The binder, an antibody Fv, covers a surface of Ignisphaera 50S ribosomal protein L23 formed by two loops and the neighbouring stretches of helix and strand. All structures and binding outcomes here come from computational prediction, not laboratory measurement.

Target sequence, possibly a single domain: MNNEESRIVDKNKTVISFVTTEKAYLLAEKYNYIVIKTYRSVNKKQIKEFIEKSYNVKVVKVNTLIDRDGYKKAYVKLAPEYRALDIMERTSR

Starting design: VH: QVQLVQSGAEVKKPGASVKVSCKASGYSITDYSMNWMRQAPGQGLEWMGWIAGYDGSIKYADKFQGRVTFTLDTSISTAYMELSRLRSDDTAVYYCARARRGATAFAYWGQGTLVTVSS VL: DVVMTQSPLSLPVTLGQPASISCRSSQSLDGIFLLNRFHWYLQKPGQSPQLLIYKVSDRASGVPDRFSGSGSGTDFTLKISRVEAEDVGVYYCMQAFPNSPTFGQGTKLEIK

A model of the two together, with the target as the first chain:
């Protein structure tokens, strides 16, 4: 969750967490992706809508896979007008 | 260097259509949105909409919905704006523009295309 | 729609003197990416608009440091510390996100 004044409410529990590994930061910097962990039942459309509404950005595409722990990992590419690092820095604090 | 080069001036009669081209160089048009603005003589700037090169999505400003069509031909790096059912108050200079990387600000503008609508 | 209101609409200035242009939005432009919502353009006589200041205060490439932008919320200001002849033209503010872009009416800067 963001700070209280810009807090984003995820009523549908769309996003469990942002992935903030060194690889995730490289993807954000180089390719403008954010990486999130979500439930298997959450689809690409729900992820796109949540991210666009929550961060006021445009999403180009969402790619997903199922990770070893049984959760869905989503790779969310932002339009070039928006910087994935700006979202990553806000969520990692 | 990013450049946007537009088609030449047009004179049209009321009821006709006009199609303005915007040829992009110095970047791939599949990576960015192309925005369209117009400016009536002696007036301010008005946004008409955008077409996103990366997913083909389009937003038309409400005022132009139903009369304007945006298209891309990626094989020749060219965006098109077509405005139909022209009226005299459509007389304006039409611009294409692309945002700066990392901002929603329009950093690159075409030279403008004057469209004159007269009987 | 967000209405952008510029003041003054006409700005005659003596060469070498400071100038200031105000822009007010009908809605607060605050939020997560507030800076990426407000920009300034200059349209010199006979030319296309050019980006002058983006993200409230960042100068575009090639823009001299005598230009500065500031503001937040609904009130934004462009300042020129010393007006030069090349600064003649019409200045437009613009908001872009999350709403459809809208421009102010323009401020015509002229040398007295």
């Amino acid at each position: 969750m963001n700070n209280e004044e810009s807090r984003i409410v995820d009523k549908n529990k769309t996003v469990i967490s942002f992935v903030t590994t060194e690889k995730a930061y490289l993807l954000a910097e180089k390719y403008n992706y954010i990486v999130i962990k979500t439930y298997r039942s959450v689809n690409k459309k729900q992820i796109k809508e949540f991210i666009e509404k929550s961060y006021n950005v445009k999403v180009v595409k969402v790619n997903t896979l199922i990770d070893r722990d049984g959760y869905k990992k989503a790779y969310v590419k932002l339009a070039p007008e928006y910087r994935a690092l700006d979202i990553m820095e806000r969520t990692s604090r | 260097q990013v450049q946007l080069v537009q088609s030449g001036a047009e004179v049209k009669k009321p009821g006709a259509s006009v199609k303005v081209s915007c040829k992009a160089s110095g970047y791939s048009i599949t990576d960015y949105s192309m925005n369209w603005m117009r400016q009536a003589p002696g007036q301010g700037l008005e946004w008409m909409g955008w077409i996103a090169g990366y997913d083909g999505s389009i937003k038309y400003a409400d005022k132009f919905q139903g009369r304007v069509t945006f298209t891309l031909d990626t094989s020749i790096s060219t965006a098109y704006m077509e405005l139909s059912r022209l009226r005299s108050d459509d007389t304006a200079v039409y611009y294409c523009a692309r945002a700066r990387r990392g901002a929603t600000a329009f950093a690159y503008w075409g030279q403008g295309t004057l469209v004159t609508v007269s009987s | 729609d967000v209405v952008m209101t510029q003041s003054p609409l006409s700005l005659p200035v003596t060469l070498g003197q400071p100038a200031s242009i105000s822009c007010r939005s009908s809605q607060s432009l605050d939020g997560i990416f507030l800076l990426n919502r407000f920009h300034w353009y200059l349209q010199k006589p006979g030319q296309s608009p050019q980006l002058l200041i983006y993200k409230v205060s960042d100068r575009a490439s090639g823009v001299p440091d005598r230009f500065s932008g500031s503001g937040s919320g609904t009130d934004f200001t462009l300042k020129i510390s010393r007006v030069e002849a090349e600064d003649v033209g019409v200045y437009y503010c613009m908001q872009a996100f999350p709403n459809s872009p809208t421009f102010g009416q323009g401020t015509k800067l002229e040398i007295k």

Numbering is sequential along each chain and follows no antibody scheme. At the start, CDR-H1 and CDR-H3 meet target P80, E81 and Y82, while CDR-H2 covers target K58, V60 and A79. The light chain lies against target Y55 to V57, D86 and I87. Each variant is built on and compared with the running best, initially the starting design.

Variant heavy-chain A103R is predicted to be strongly affinity-lowering. The alanine, in CDR-H3, forms a backbone-to-backbone hydrogen bond with target E81, whereas the arginine variant cannot be placed reliably on the target. Such a close backbone approach may leave no room for a long side chain.

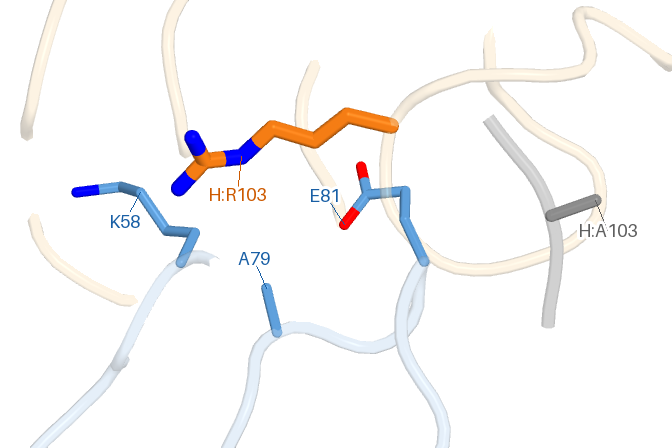
Heavy-chain A103R is overlaid on the earlier pose, with the old side chain gray, the new one orange, and target K58, A79 and E81 blue. In every panel, a dashed line is a polar contact in that particular model; a bond that most other predictions lack is treated as absent in the text.

The heavy-chain Y54V variant is expected to bind less strongly. This CDR-H2 tyrosine rests against target K58, V60 and A79, and with valine no dependable binding mode emerges. A short, branched side chain probably cannot span the surface that the ring covers.

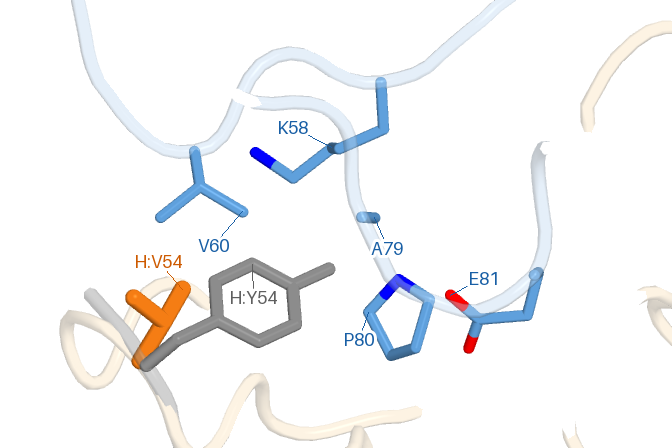
Heavy-chain Y54V is overlaid on the earlier pose beside target K58, V60 and A79.

For binding to the target, heavy-chain R101E with T104P is predicted to be beneficial. In CDR-H3, position 101 only grazes target P80 before and after, while the proline keeps the threonine's packing on target Y82 and adds E81. Light-chain F33 trades target V57 for R90, light-chain R37 gains target Y82, and light-chain I32 loses target Y55. Proline may stiffen the loop in a suitable shape, but the substitutions are not tested apart. Both are carried forward.

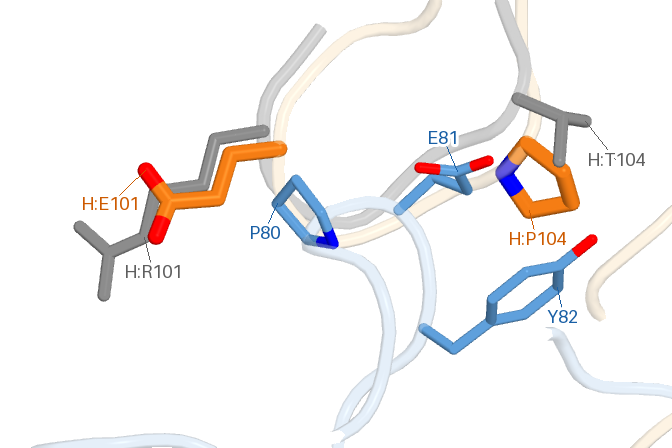
Heavy-chain R101E and T104P appear with target P80, E81 and Y82.

The binder with heavy-chain E101D and light-chain F33W is a weaker predicted hit than the running best. The aspartate stays at the fringe of target P80. The CDR-L1 tryptophan retains packing on target Y55, D86, I87 and R90 and adds a hydrogen bond to the Y55 backbone, while light-chain I32 gains a backbone hydrogen bond to target R90. However, light-chain R37 loses its hydrogen bonds to the target backbone at Y55 and N56 and its packing on Y82, which may outweigh the gains.

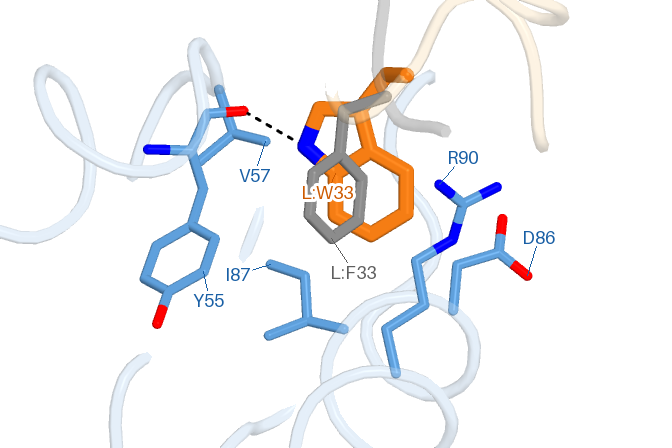
Light-chain F33W appears with target Y55, D86, I87 and R90.

Variant heavy-chain A103G gives a large predicted affinity loss. Alanine pairs its backbone with that of target E81, but glycine leaves the complex without a reliable arrangement. Removing the methyl group frees the backbone and plausibly loosens this part of CDR-H3.

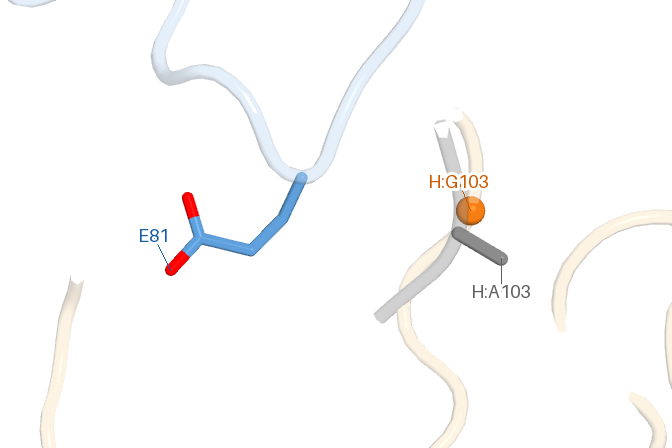
Heavy-chain A103G is shown beside target E81.

In a word, the prediction for heavy-chain S33K is worse, and by a wide margin. The CDR-H1 serine makes only glancing contact with target E81, and the lysine variant has no well-defined placement. Although lysine could in principle pair with that glutamate, the site may be too cramped for it.

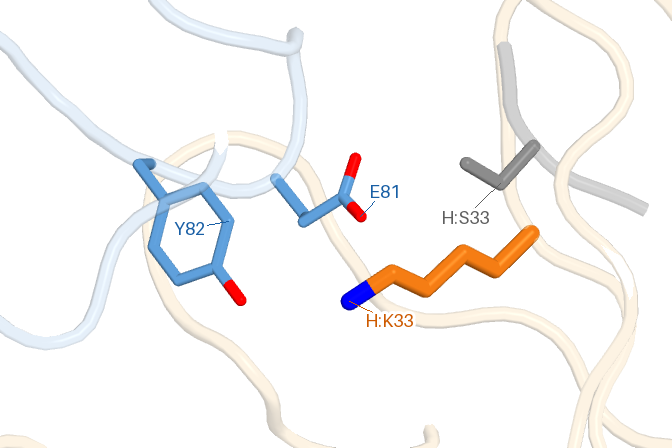
Heavy-chain S33K is shown with target E81 and Y82.

The variant combining heavy-chain E101V and A103N is computed to be strongly affinity-lowering. The asparagine has no stable target contact, so the backbone bond to target E81 disappears. The binder adopts a different pose, in which the valine leaves target P80 to lie against E22, L26 and E29, with a backbone hydrogen bond to E22. These new contacts apparently do not compensate.

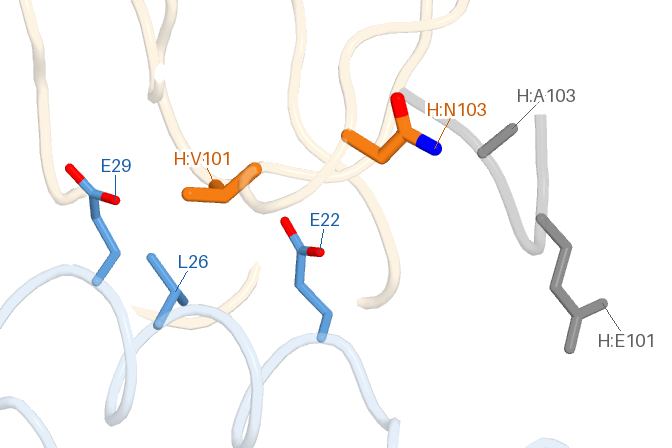
Heavy-chain E101V and A103N appear near target E22, L26 and E29, with the old binder overlaid on the new pose.

The light-chain P98V variant is expected to bind about as strongly as the running best. The CDR-L3 proline packs against target N56, which valine only brushes. Light-chain I32 loses target R90, and light-chain F33 loses target D86 and I87. In return, heavy-chain D55 forms a salt bridge with target K58, and light-chain L34 and L35 reach target Y55 and D86, respectively. The changes seem to cancel, and the proline is retained.

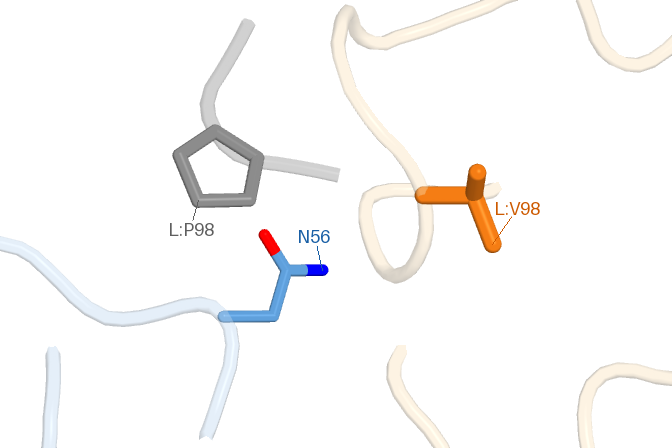
Light-chain P98V appears beside target N56, with the old binder overlaid on the new pose.

For binding to the target, heavy-chain R100T with light-chain N36H is predicted to be very harmful. The original residues, in CDR-H3 and CDR-L1, scarcely reach target E81 and D86, respectively, and the variant yields no trustworthy complex. These marginal contacts do not explain so large an effect.

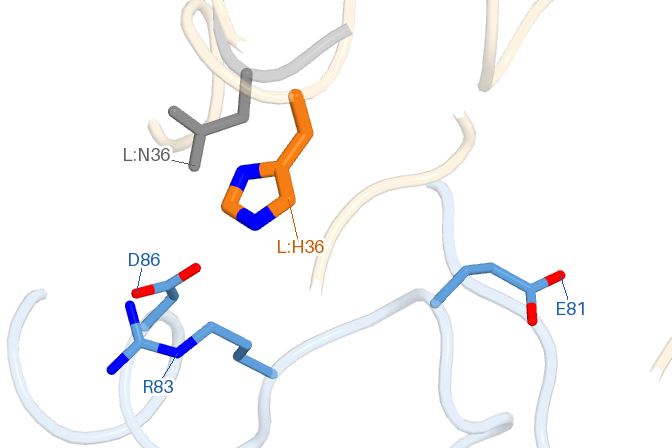
Light-chain N36H is overlaid on the earlier pose near target E81, R83 and D86.

The binder with heavy-chain Y54K and E101A is modelled as a far weaker hit than the running best. It gives up the ring that covers target K58, V60 and A79, along with the glutamate near target P80, and its position becomes uncertain. A lysine beside target K58 could add charge repulsion to the lost packing, though either substitution may contribute.

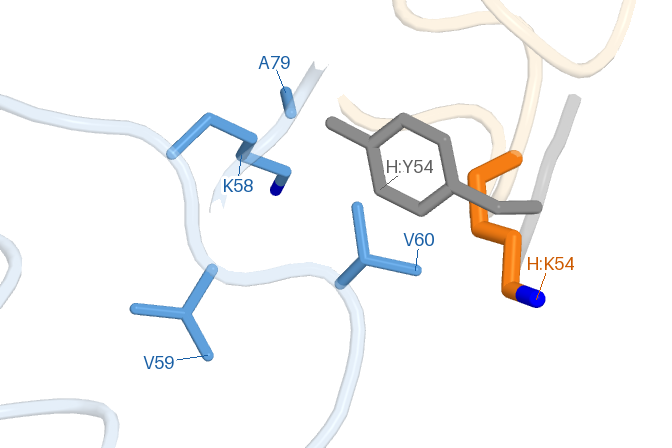
Heavy-chain Y54K is shown with target K58, V59, V60 and A79.

Variant light-chain I32F leads to a predicted affinity loss. The CDR-L1 isoleucine contacts target R90, and phenylalanine extends this to Y55 and I87. The pose shifts, however: light-chain F33 loses target R90, and light-chain R37 loses its hydrogen bonds to the target backbone at Y55 and N56. As with light-chain F33W, extra bulk seems to come at the expense of polar contacts.

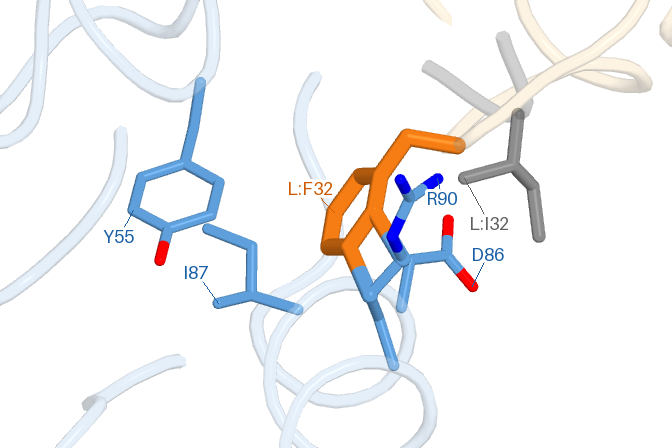
Light-chain I32F appears with target Y55, D86, I87 and R90.

The computed verdict on heavy-chain Y32I with Y54K is, in short, worse. In CDR-H1, isoleucine keeps the tyrosine's contact with target P80 and adds E81. The lysine makes no lasting contact where its predecessor covered target K58, V60 and A79, and light-chain R37 stops packing against target N56. Loss of the CDR-H2 ring is a plausible cause, consistent with heavy-chain Y54V alone.

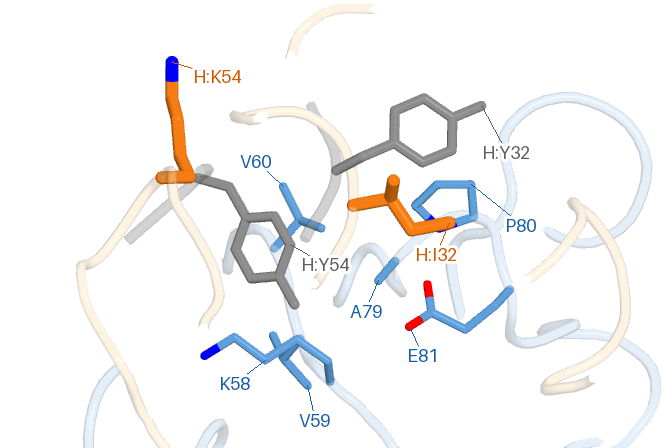
Heavy-chain Y32I and Y54K appear with target K58, V60, A79, P80 and E81.

Variant heavy-chain E101W is modelled as sharply affinity-lowering. The glutamate merely skirts target P80, yet with tryptophan no credible pose is found. Direct contacts do not account for this, although the bulky ring may disturb CDR-H3, or the negative charge may matter near target R83.

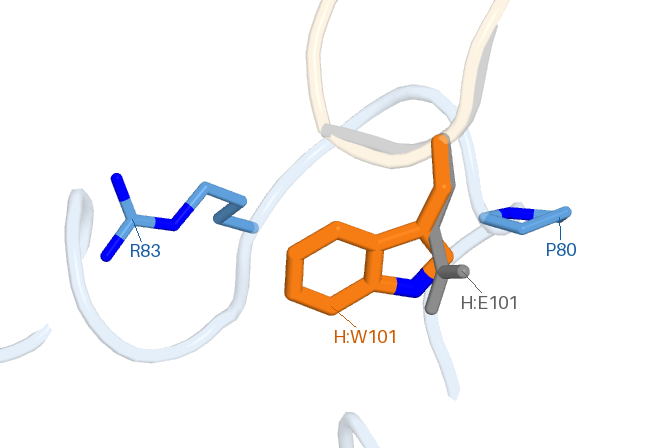
Heavy-chain E101W is shown with target P80 and R83.

The heavy-chain G102D variant is expected to bind much less strongly. The backbone of this CDR-H3 glycine hydrogen-bonds to that of target P80, and the aspartate variant cannot be positioned with confidence. Aspartate may restrict the loop's geometry, crowd the interface or repel target E81.

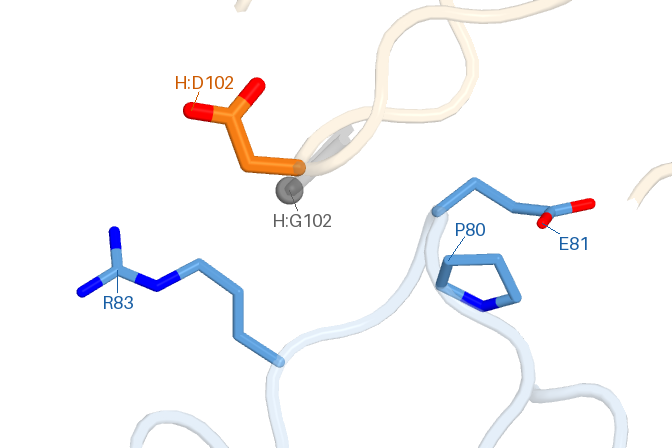
Heavy-chain G102D is shown with target P80, E81 and R83.

For binding to the target, heavy-chain Y32W with S57Q is computed to be beneficial. Tryptophan lies against target P80 as tyrosine does, and the CDR-H2 glutamine preserves the serine's hydrogen bond to target K58. A broader aromatic face may suit the proline ring, but the unchanged contacts do not reveal which substitution helps. Both enter the running best.

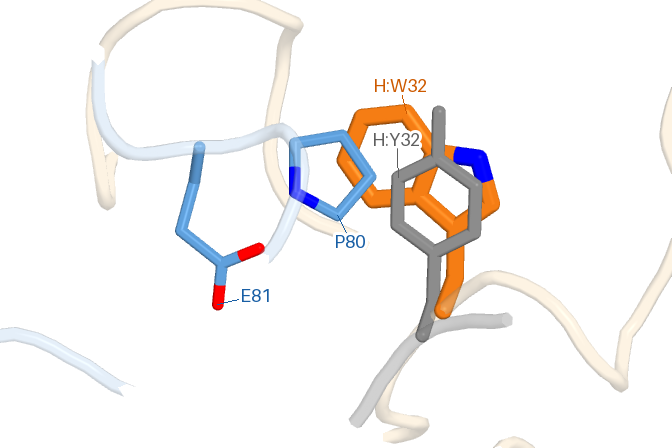
Heavy-chain Y32W appears with target P80 and E81.

The binder with heavy-chain W32P and light-chain I32R is a far weaker predicted hit than the running best. The replaced residues pack against target P80 and R90, respectively, and the variant has no reliable binding mode. Proline removes the aromatic face and may distort CDR-H1, while arginine could repel target R90. Their effects cannot be separated.

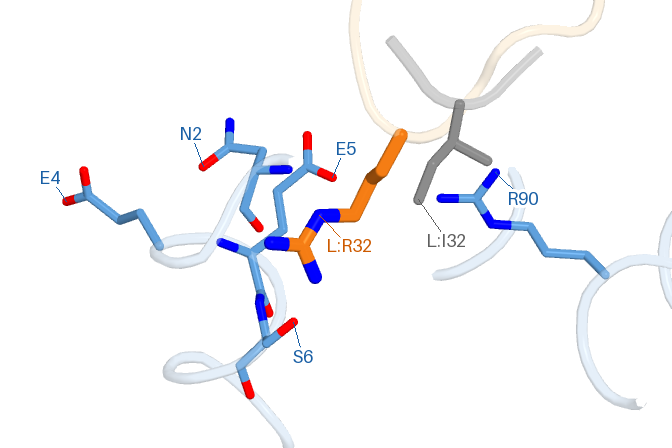
Light-chain I32R is overlaid on the earlier pose near target N2, E4, E5, S6 and R90.

Heavy-chain Y54R with light-chain L34F gives a large predicted affinity loss. The pose shifts, and the arginine leaves target V60 and A79 to pack against Y55 and hydrogen-bond to the S54 backbone, close to the like charge of target R93. In CDR-L1, leucine's faint contact with target N56 gives way to no persistent contact. Heavy-chain D55 also loses a salt bridge with target K48, and light-chain F33 loses target Y55, suggesting disruption across both chains.

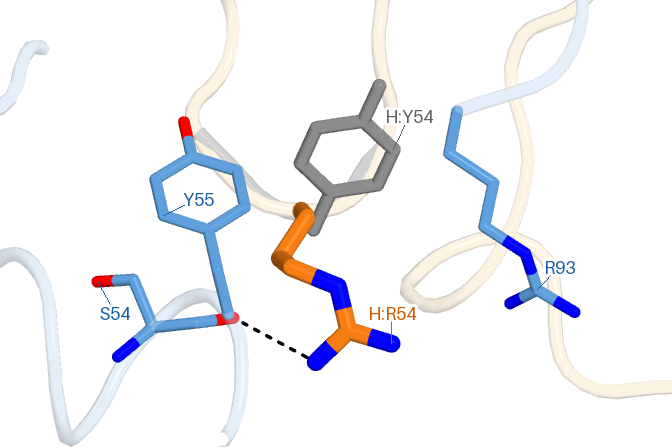
Heavy-chain Y54R appears with target S54, Y55 and R93, with the old binder overlaid on the new pose.

In a word, the prediction for light-chain G31D is better. The CDR-L1 glycine has no consistent target contact, whereas aspartate hydrogen-bonds to target N56. A short carboxylate is a good acceptor for an asparagine, and it seems to add this bond without displacing others. The substitution is carried forward.

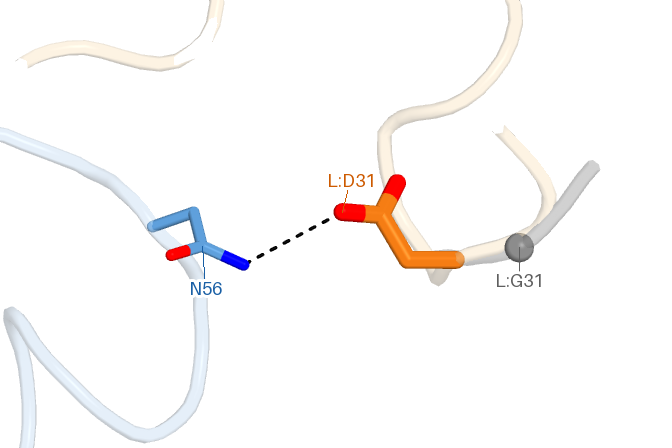
Light-chain G31D is shown beside target N56.

The best design overall combines heavy-chain Y32W, S57Q, R101E and T104P with light-chain G31D. Its predicted binding is far better than that of the start, and its interface is modelled with confidence.

Final design: VH: QVQLVQSGAEVKKPGASVKVSCKASGYSITDWSMNWMRQAPGQGLEWMGWIAGYDGQIKYADKFQGRVTFTLDTSISTAYMELSRLRSDDTAVYYCARAREGAPAFAYWGQGTLVTVSS VL: DVVMTQSPLSLPVTLGQPASISCRSSQSLDDIFLLNRFHWYLQKPGQSPQLLIYKVSDRASGVPDRFSGSGSGTDFTLKISRVEAEDVGVYYCMQAFPNSPTFGQGTKLEIK

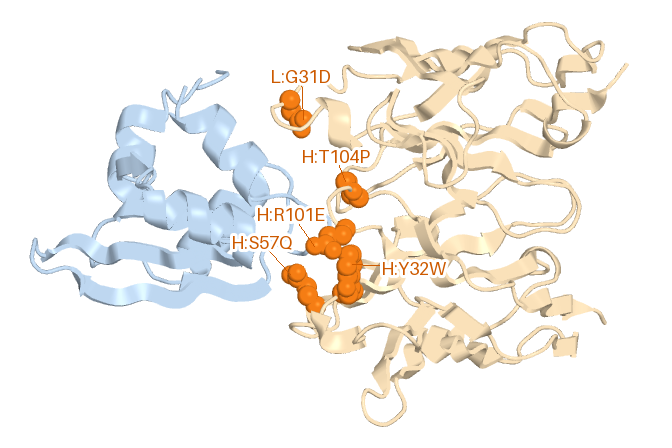
The final complex shows the target in pale blue and the binder in pale orange, with side chains that differ from the start as orange spheres.

Against this target, the predictions favor a CDR-H3 that pairs its backbone with target P80 and E81. That calls for glycine at heavy-chain 102 and alanine at 103, flanked by the jointly favored E101 and P104. They also favor aromatic side chains at heavy-chain 54, over target V60 and A79, and at heavy-chain 32, over target P80, although the latter is never varied alone. In the final model, the small heavy-chain S33 hydrogen-bonds to target K58, heavy-chain W50 packs against that lysine, and heavy-chain D55 pairs with target K48.

Around target Y55 and N56, the favored arrangement has an acceptor at light-chain 31, hydrogen bonds from light-chain R37 to the target backbone, and packing from light-chain F33, F97 and P98, where valine is also tolerated in place of the proline. The predictions disfavor long or bulky side chains at heavy-chain 33, 101 and 103, aspartate at 102, glycine at 103, and small or basic replacements for heavy-chain Y54. They also argue against enlarging light-chain 32 or 33, where added contacts coincide with the loss of the light-chain R37 hydrogen bonds.